# Nanobody replacements against an HMA domain-containing protein

A phenylalanine, set beside an arginine on a helix, marked a site otherwise made of strands and a loop. The target was an HMA domain-containing protein from Hyphomicrobiales, possibly a single domain of it, and the binder was a 121-residue nanobody.

Target sequence: MTTDKIEVTIRIDKKEARSLGEVVGDLKLKGLEQVQSHERFMIVNGTVNPDALDALRAVKGVASVRKDVAYKPQAN

Starting nanobody: EVQLVESGGGLVQPGGSLRLSCAASGSTSGINVMAWYRQAPGKGRELVAGIDNDGLTLYADSVKGRFTISRDNAKNTLYLQMNSLRPEDTAVYYCAFYLLSSARGVILRYWGQGTLVTVSS

In silico complex, binder last:
Amino acid sequence: MTTDKIEVTIRIDKKEARSLGEVVGDLKLKGLEQVQSHERFMIVNGTVNPDALDALRAVKGVASVRKDVAYKPQAN
Amino acid sequence: EVQLVESGGGLVQPGGSLRLSCAASGSTSGINVMAWYRQAPGKGRELVAGIDNDGLTLYADSVKGRFTISRDNAKNTLYLQMNSLRPEDTAVYYCAFYLLSSARGVILRYWGQGTLVTVSS
Repeated sequence: MTTDKIEVTIRIDKKEARSLGEVVGDLKLKGLEQVQSHERFMIVNGTVNPDALDALRAVKGVASVRKDVAYKPQAN
Repeated sequence: EVQLVESGGGLVQPGGSLRLSCAASGSTSGINVMAWYRQAPGKGRELVAGIDNDGLTLYADSVKGRFTISRDNAKNTLYLQMNSLRPEDTAVYYCAFYLLSSARGVILRYWGQGTLVTVSS
């Protein structure tokens, strides 16, 4: 059984009236862990159970939530 | 559709220097932020340094004054100059590029392969 968490990149709406800290607080309540906030860039990173992705996307101020793209070796 | 390949890792003595490179290929329009992360054995990946499109840099406290991030926009290449290396800097170093898709409003973080830096006498 794989319930491994995934790494995600979250874009925060630049027009969001709440502080980044408040939005991050809501994200943590929805299951985001190992949170790294980049306030200048309005980007939040962290890990989450894939089953919670829709919950993260519903947080007010979240513009997108996407799984990181891992390295993929190119075939010749 | 972006591929990142790091190079420049290796074995170096404490106090030494290394310069890491990260070359990007593929569809590189929309690059927003470029960053170096590292992961030491038994630890999570941590941000080392970042640089944005305006050239603004940021550094982890543990590397300030010793590491310098830079980029060459013409070559889509990210660099990390590492001076005064310590055993604690031993880690796999990853570059990461954040691409913003304006058409979809999403941001994706692409990871490189990683390059090993070992600081040991």

Every structure here was predicted and every binding outcome inferred from those predictions, with nothing measured. Numbering runs sequentially along each chain and follows no antibody scheme.

In the starting model, the binder's CDR1 and CDR2 met the target's helical R40 and F41. CDR3 lay across the target's strands and, with the adjoining framework, followed the loop beginning at target D68. This design was the first baseline, and each candidate was built on the baseline of the moment and compared with it.

## 1. R109L

Replacing R109 in CDR3 with leucine made predicted binding far weaker. The arginine had formed a salt bridge with target D68, a hydrogen bond to N45 and a backbone pairing with V69. The candidate had no reliable docking arrangement. Leucine can still make backbone bonds, so the loss of the long, charged side chain was the likely cause.

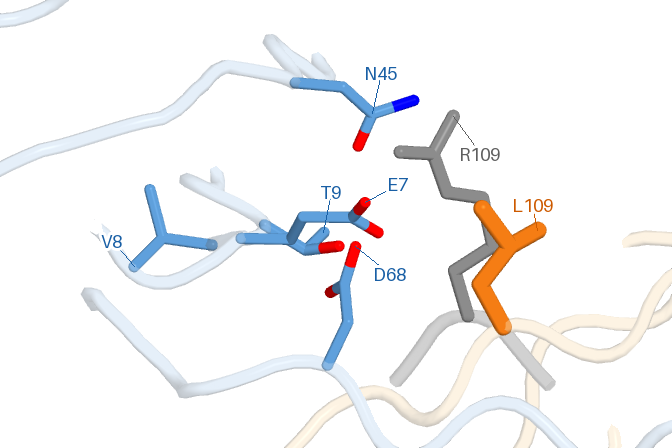
R109L near target T9, N45 and D68, with the old side chain in gray, the new one in orange and target residues in blue. These views use one predicted model apiece and draw its polar contacts as dashes; a bond that most other predictions lack is treated as absent in the text.

## 2. Y110R

The CDR3 replacement Y110R ranked far worse. Tyrosine had rested against target V69, whereas with arginine the nanobody could not be placed with confidence. A flexible, charged side chain was probably a poor substitute for a ring covering a nonpolar valine.

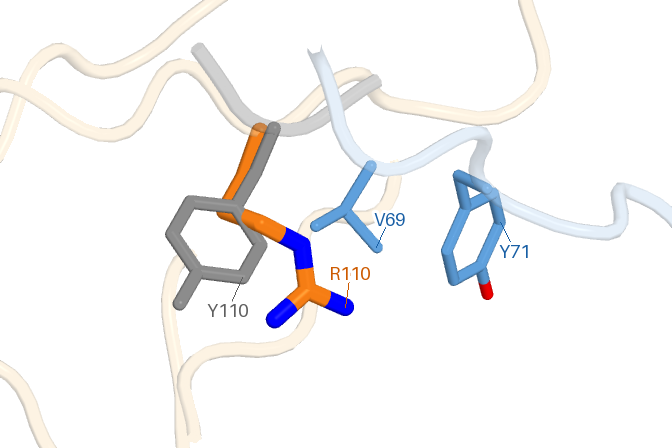
Y110R beside target V69 and Y71.

## 3. Y98S

Y98S, also in CDR3, was expected to hurt binding greatly. The tyrosine had lain against target T9 and I43 while hydrogen-bonding to N45, and no convincing complex emerged without it. Serine kept a hydroxyl but presumably lacked the reach and surface to serve those strand residues.

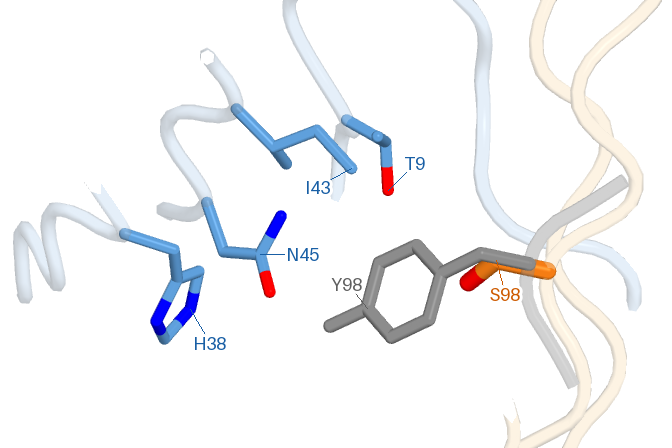
Y98S with target T9, H38, I43 and N45.

## 4. D52Y

With D52Y in CDR2, the candidate ranked far below the baseline. Aspartate had made a salt bridge with target R40 and touched F41; with tyrosine, the binding mode was uncertain. Losing the charge partner, crowding the helix or both could have been responsible.

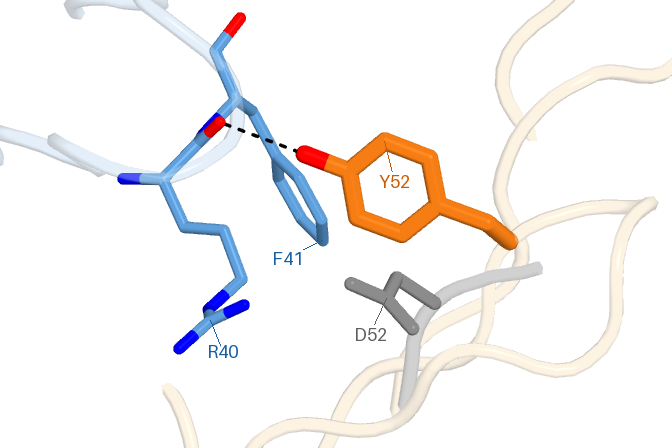
D52Y next to target R40 and F41.

## 5. D54E

Lengthening another CDR2 acid through D54E left predicted binding about the same. Neither side chain held a steady contact with the target, consistent with a conservative change at the edge of the site. The baseline kept D54.

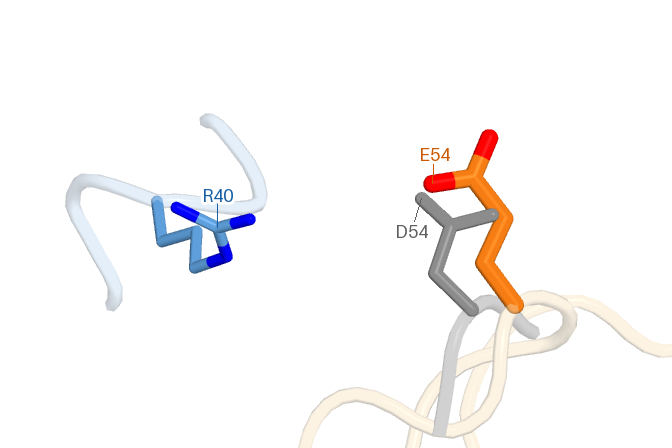
D54E and target R40.

## 6. L58P and Y110K

Together, L58P in CDR2 and Y110K in CDR3 gave much weaker predicted binding. The original residues had covered target F41 and V69, respectively, and the candidate had no dependable placement. Proline may have distorted the backbone, and lysine echoed the positive charge of Y110R, but their effects could not be separated.

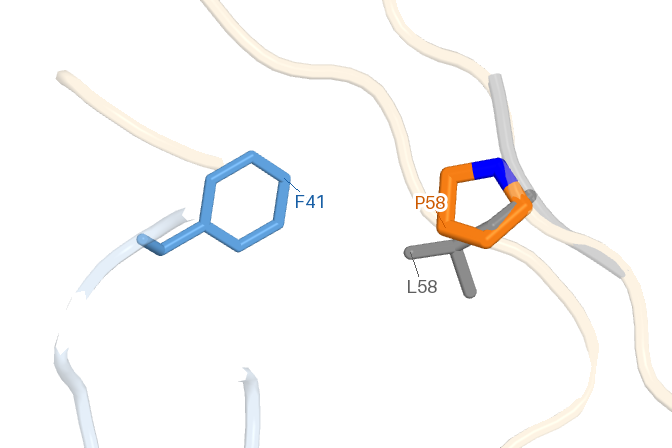
L58P near target F41, with the candidate superimposed on the baseline's pose.

## 7. V33E

The candidate carrying V33E in CDR1 ranked far worse. Valine had sat against target F41, and glutamate left the complex poorly defined. Burying a carboxylate beside an aromatic ring is costly, which suggested a need for a nonpolar residue here.

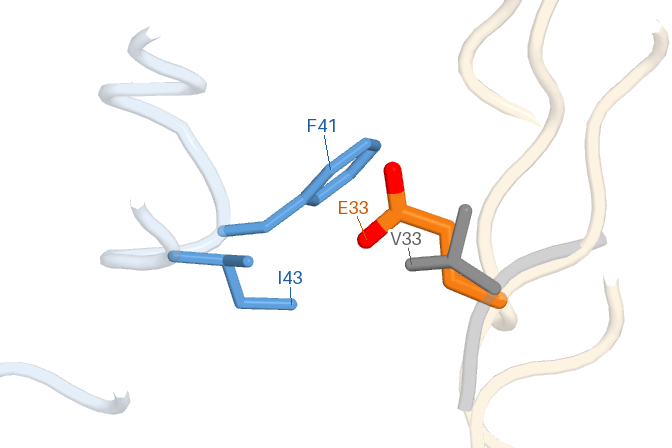
V33E overlaid on the baseline's pose, with target F41 and I43.

## 8. G105T

G105T in CDR3 made no appreciable difference to the ranking. Glycine had made a backbone hydrogen bond to target R11, while threonine only grazed R11, A63 and S64. Binder R104 picked up a backbone bond to R11, and binder V106 lost its contact with S64. The loop seemed to have traded contacts evenly, and the replacement was not kept.

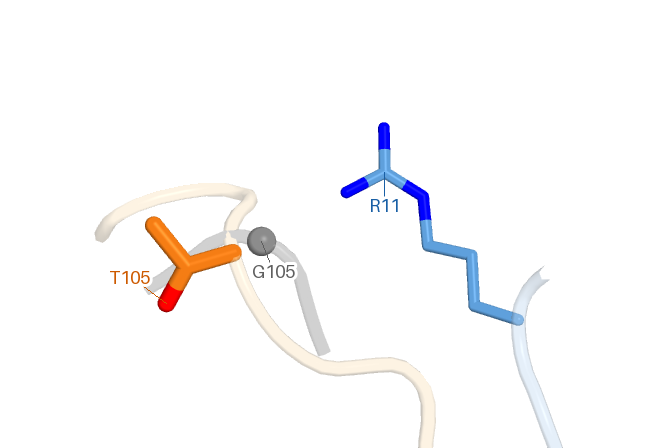
G105T beside target R11.

## 9. D54G and L100Y

Predicted binding was essentially unchanged by D54G in CDR2 combined with L100Y in CDR3. Position 54 had no persistent contact before or after. L100 had merely brushed target R11, and tyrosine found no lasting partner, so little appeared to be gained or lost. The starting design remained the baseline.

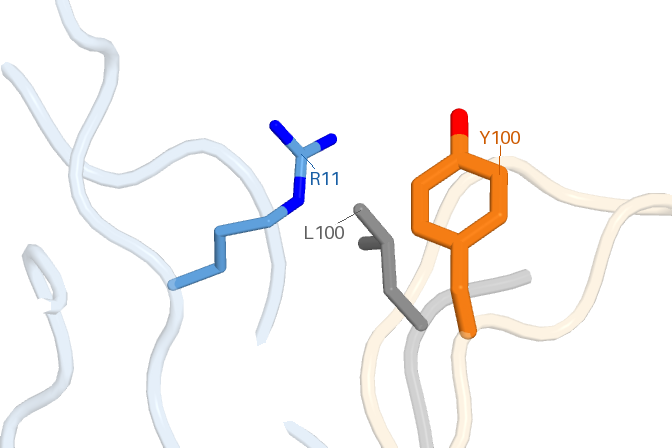
L100Y and target R11.

## 10. L56F

Predicted binding became stronger with L56F in CDR2. Leucine had contacted target R40 alone, whereas phenylalanine reached both R40 and F41. The broader ring plausibly suited the flat arginine group and its aromatic neighbor. This candidate became the baseline.

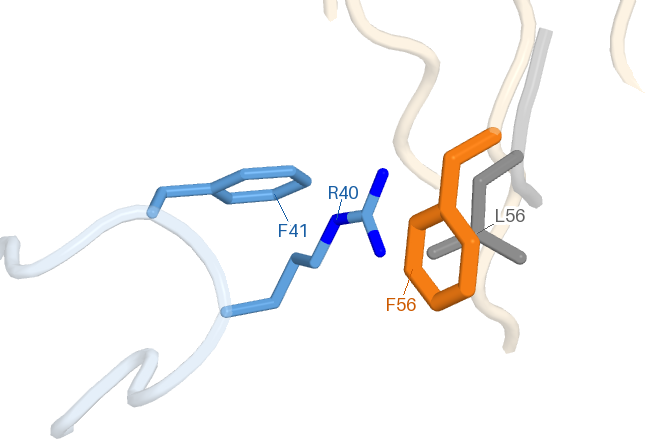
L56F next to target R40 and F41.

## 11. V33R and R109T

Combining V33R in CDR1 with R109T in CDR3 was expected to hurt binding severely. Valine had touched target F41, and arginine had engaged target N45, D68 and V69; the candidate yielded no trustworthy arrangement. Either replacement might have sufficed, since one put a charge beside F41 and the other removed the charge partner of D68.

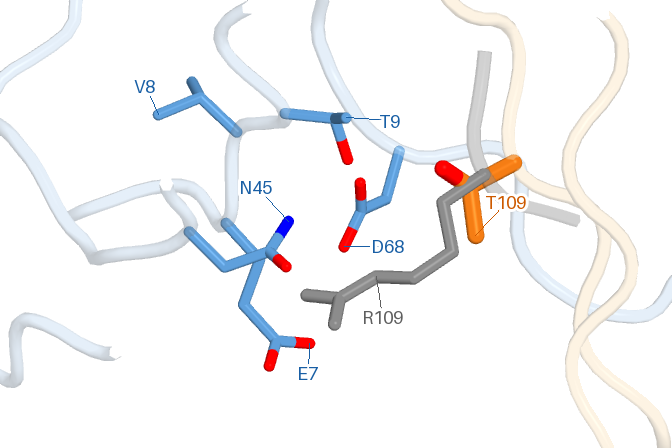
R109T near target T9, N45 and D68, with the candidate aligned to the baseline's pose.

## 12. I107M

The I107M candidate, altered in CDR3, ranked better. Isoleucine had nestled against target R11 and I43. Methionine preserved those contacts, extended to target T9 and gained a backbone hydrogen bond to S64. Its longer, unbranched side chain may have fitted the strand surface while letting the backbone settle. M107 joined F56 in the baseline.

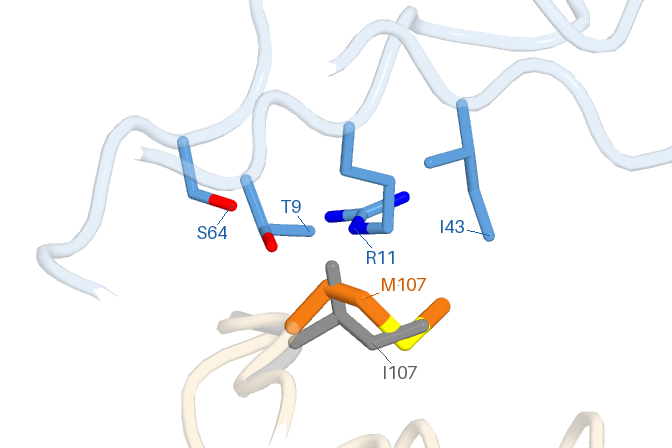
I107M among target T9, R11, I43 and S64.

## 13. G50E and G105Q

Pairing G50E in CDR2 with G105Q in CDR3 weakened predicted binding sharply. G50 had no steady contact, whereas glutamate hydrogen-bonded to target H38. Glutamine retained the backbone bond from position 105 to target R11, and binder V106 gained contact with S64. However, binder L58 came away from target F41, and backbone bonds from binder R45 to target Q36 and binder M107 to target S64 disappeared. This candidate alone could not assign the losses to either replacement.

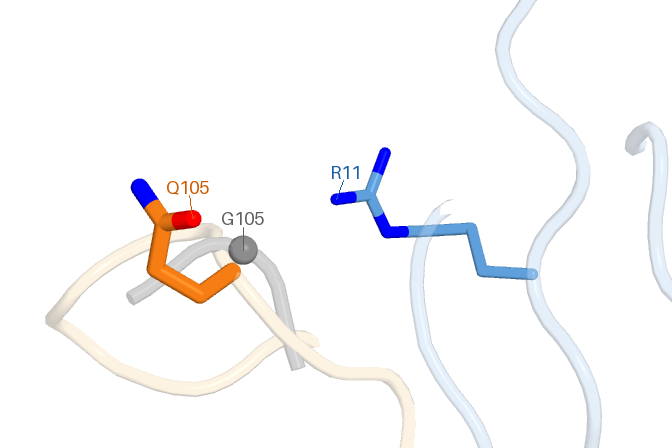
G105Q beside target R11.

## 14. G50E

On its own, G50E ranked far worse than the baseline. Unlike glycine, glutamate bonded to target H38 and pressed against F41, but the same contacts of binder R45, L58 and M107 were lost. G50E was therefore enough to reproduce those losses. The larger, charged residue probably displaced L58 and shifted the nanobody, costing more than its new contacts returned.

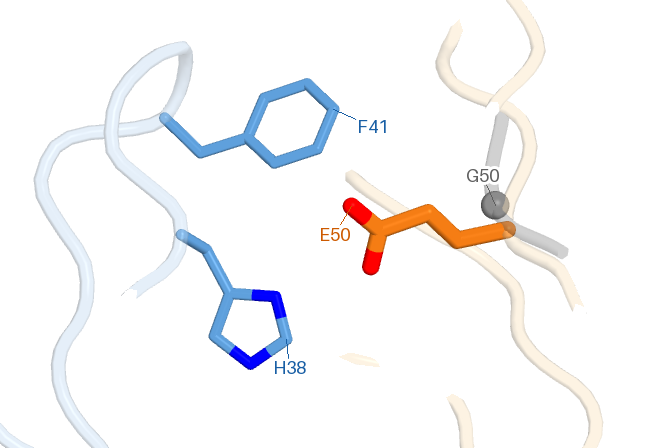
G50E with target H38 and F41.

## 15. G105R and R109Y

The CDR3 replacements G105R and R109Y left predicted binding far weaker. In the baseline, G105 had bonded to target R11 and R109 to target N45, D68 and V69; the candidate could not be docked reliably. Loss of the D68 salt bridge fitted the earlier results at 109, although a new positive charge near R11 could also have contributed.

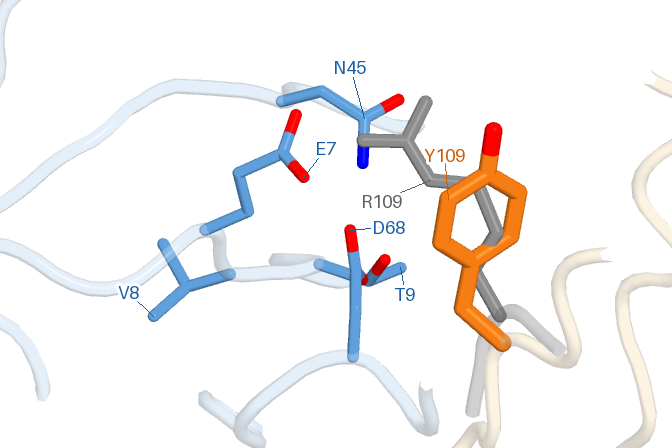
R109Y superimposed on the baseline's pose, near target T9, N45 and D68.

## 16. S101D and L108T

S101D and L108T, both in CDR3, were together expected to help binding. Neither serine nor aspartate at 101 steadily touched the target, and threonine lay against target R66 as leucine had. Binder V106 gained contact with target S64, and binder R104 no longer sat close to the like-charged R66. Reduced repulsion was a plausible explanation, though neither replacement could be credited alone. Both entered the baseline.

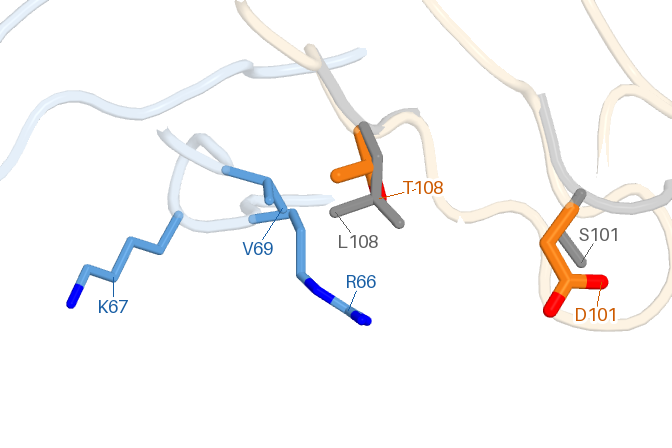
L108T and S101D with target R66, K67 and V69.

## 17. L58E

The CDR2 replacement L58E ranked worse and was dropped. Leucine had leaned on target F41, while glutamate scarcely reached it. As at binder position 33, nonpolar cover seemed to suit this ring better than a charge.

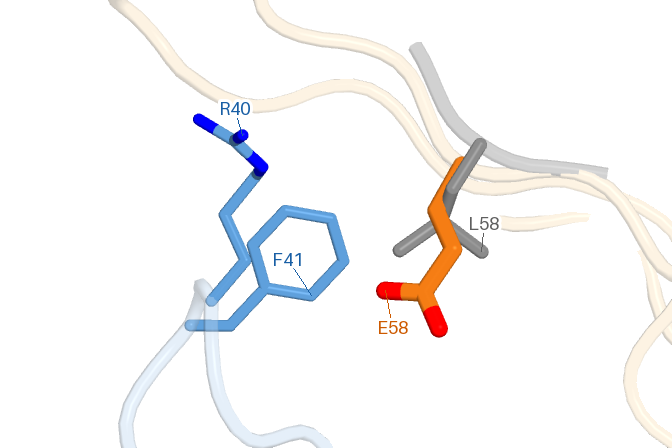
L58E near target R40 and F41.

## 18. G105F

With G105F in CDR3, predicted binding was weaker. Glycine in this baseline made backbone hydrogen bonds to target R11 and S64, and phenylalanine kept only the bond to R11. Binder Q3 also stopped resting on target Q74. Since threonine had been tolerated in the starting design, the cost may have come from the ring's bulk or the loop's altered fit. The baseline kept G105.

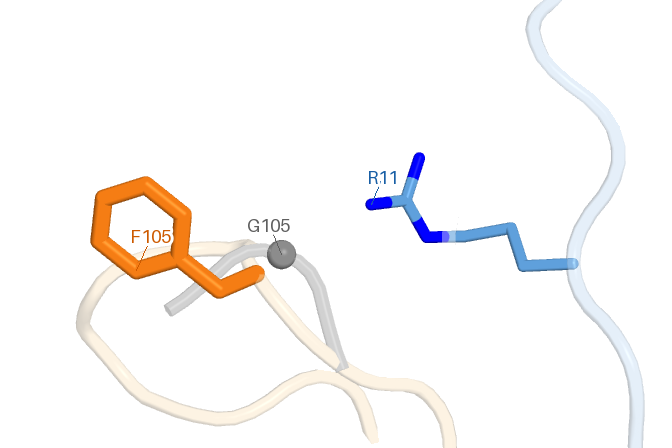
G105F beside target R11.

## The final design

Candidate 16 was the best overall. It carried L56F, S101D, I107M and L108T, ranked far better than the start and had a confidently predicted interface.

Final nanobody: EVQLVESGGGLVQPGGSLRLSCAASGSTSGINVMAWYRQAPGKGRELVAGIDNDGFTLYADSVKGRFTISRDNAKNTLYLQMNSLRPEDTAVYYCAFYLLDSARGVMTRYWGQGTLVTVSS

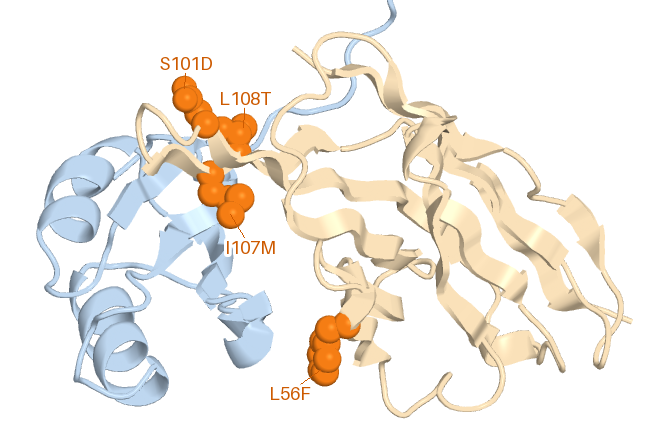
The final complex, with the target in pale blue, the binder in pale orange and side chains that differ from the start as orange spheres.

## What this target wants from a binder

At the helix, the predictions favored nonpolar cover for target F41 from binder V33 and L58, with an acid at 52 and an aromatic ring at 56 facing target R40. Binder D54 also formed a salt bridge with R40 in the final model, although earlier changes there had mattered little.

Across the strands, they favored the reach of binder Y98 and the flexible, hydrophobic M107 over target T9 and I43, with CDR3 backbone bonds to target R11 and S64. The combination of acidic D101 and small, polar T108 was preferred in the binder loop passing target R66.

Along the target's loop, the favored design kept binder R109 for its salt bridge to D68 and its bond to nearby N45, and binder Y110 as aromatic cover for V69. The backbones of binder R109 and W111 also paired with that valine. Every candidate that replaced R109 or Y110 ranked far worse.

The predictions argued against charges at binder positions 33 and 58, glutamate at 50, tyrosine at 52, shrinking Y98 and a bulky ring at 105. They favored replacements that extended an existing contact while leaving the surrounding packing and backbone bonds in place.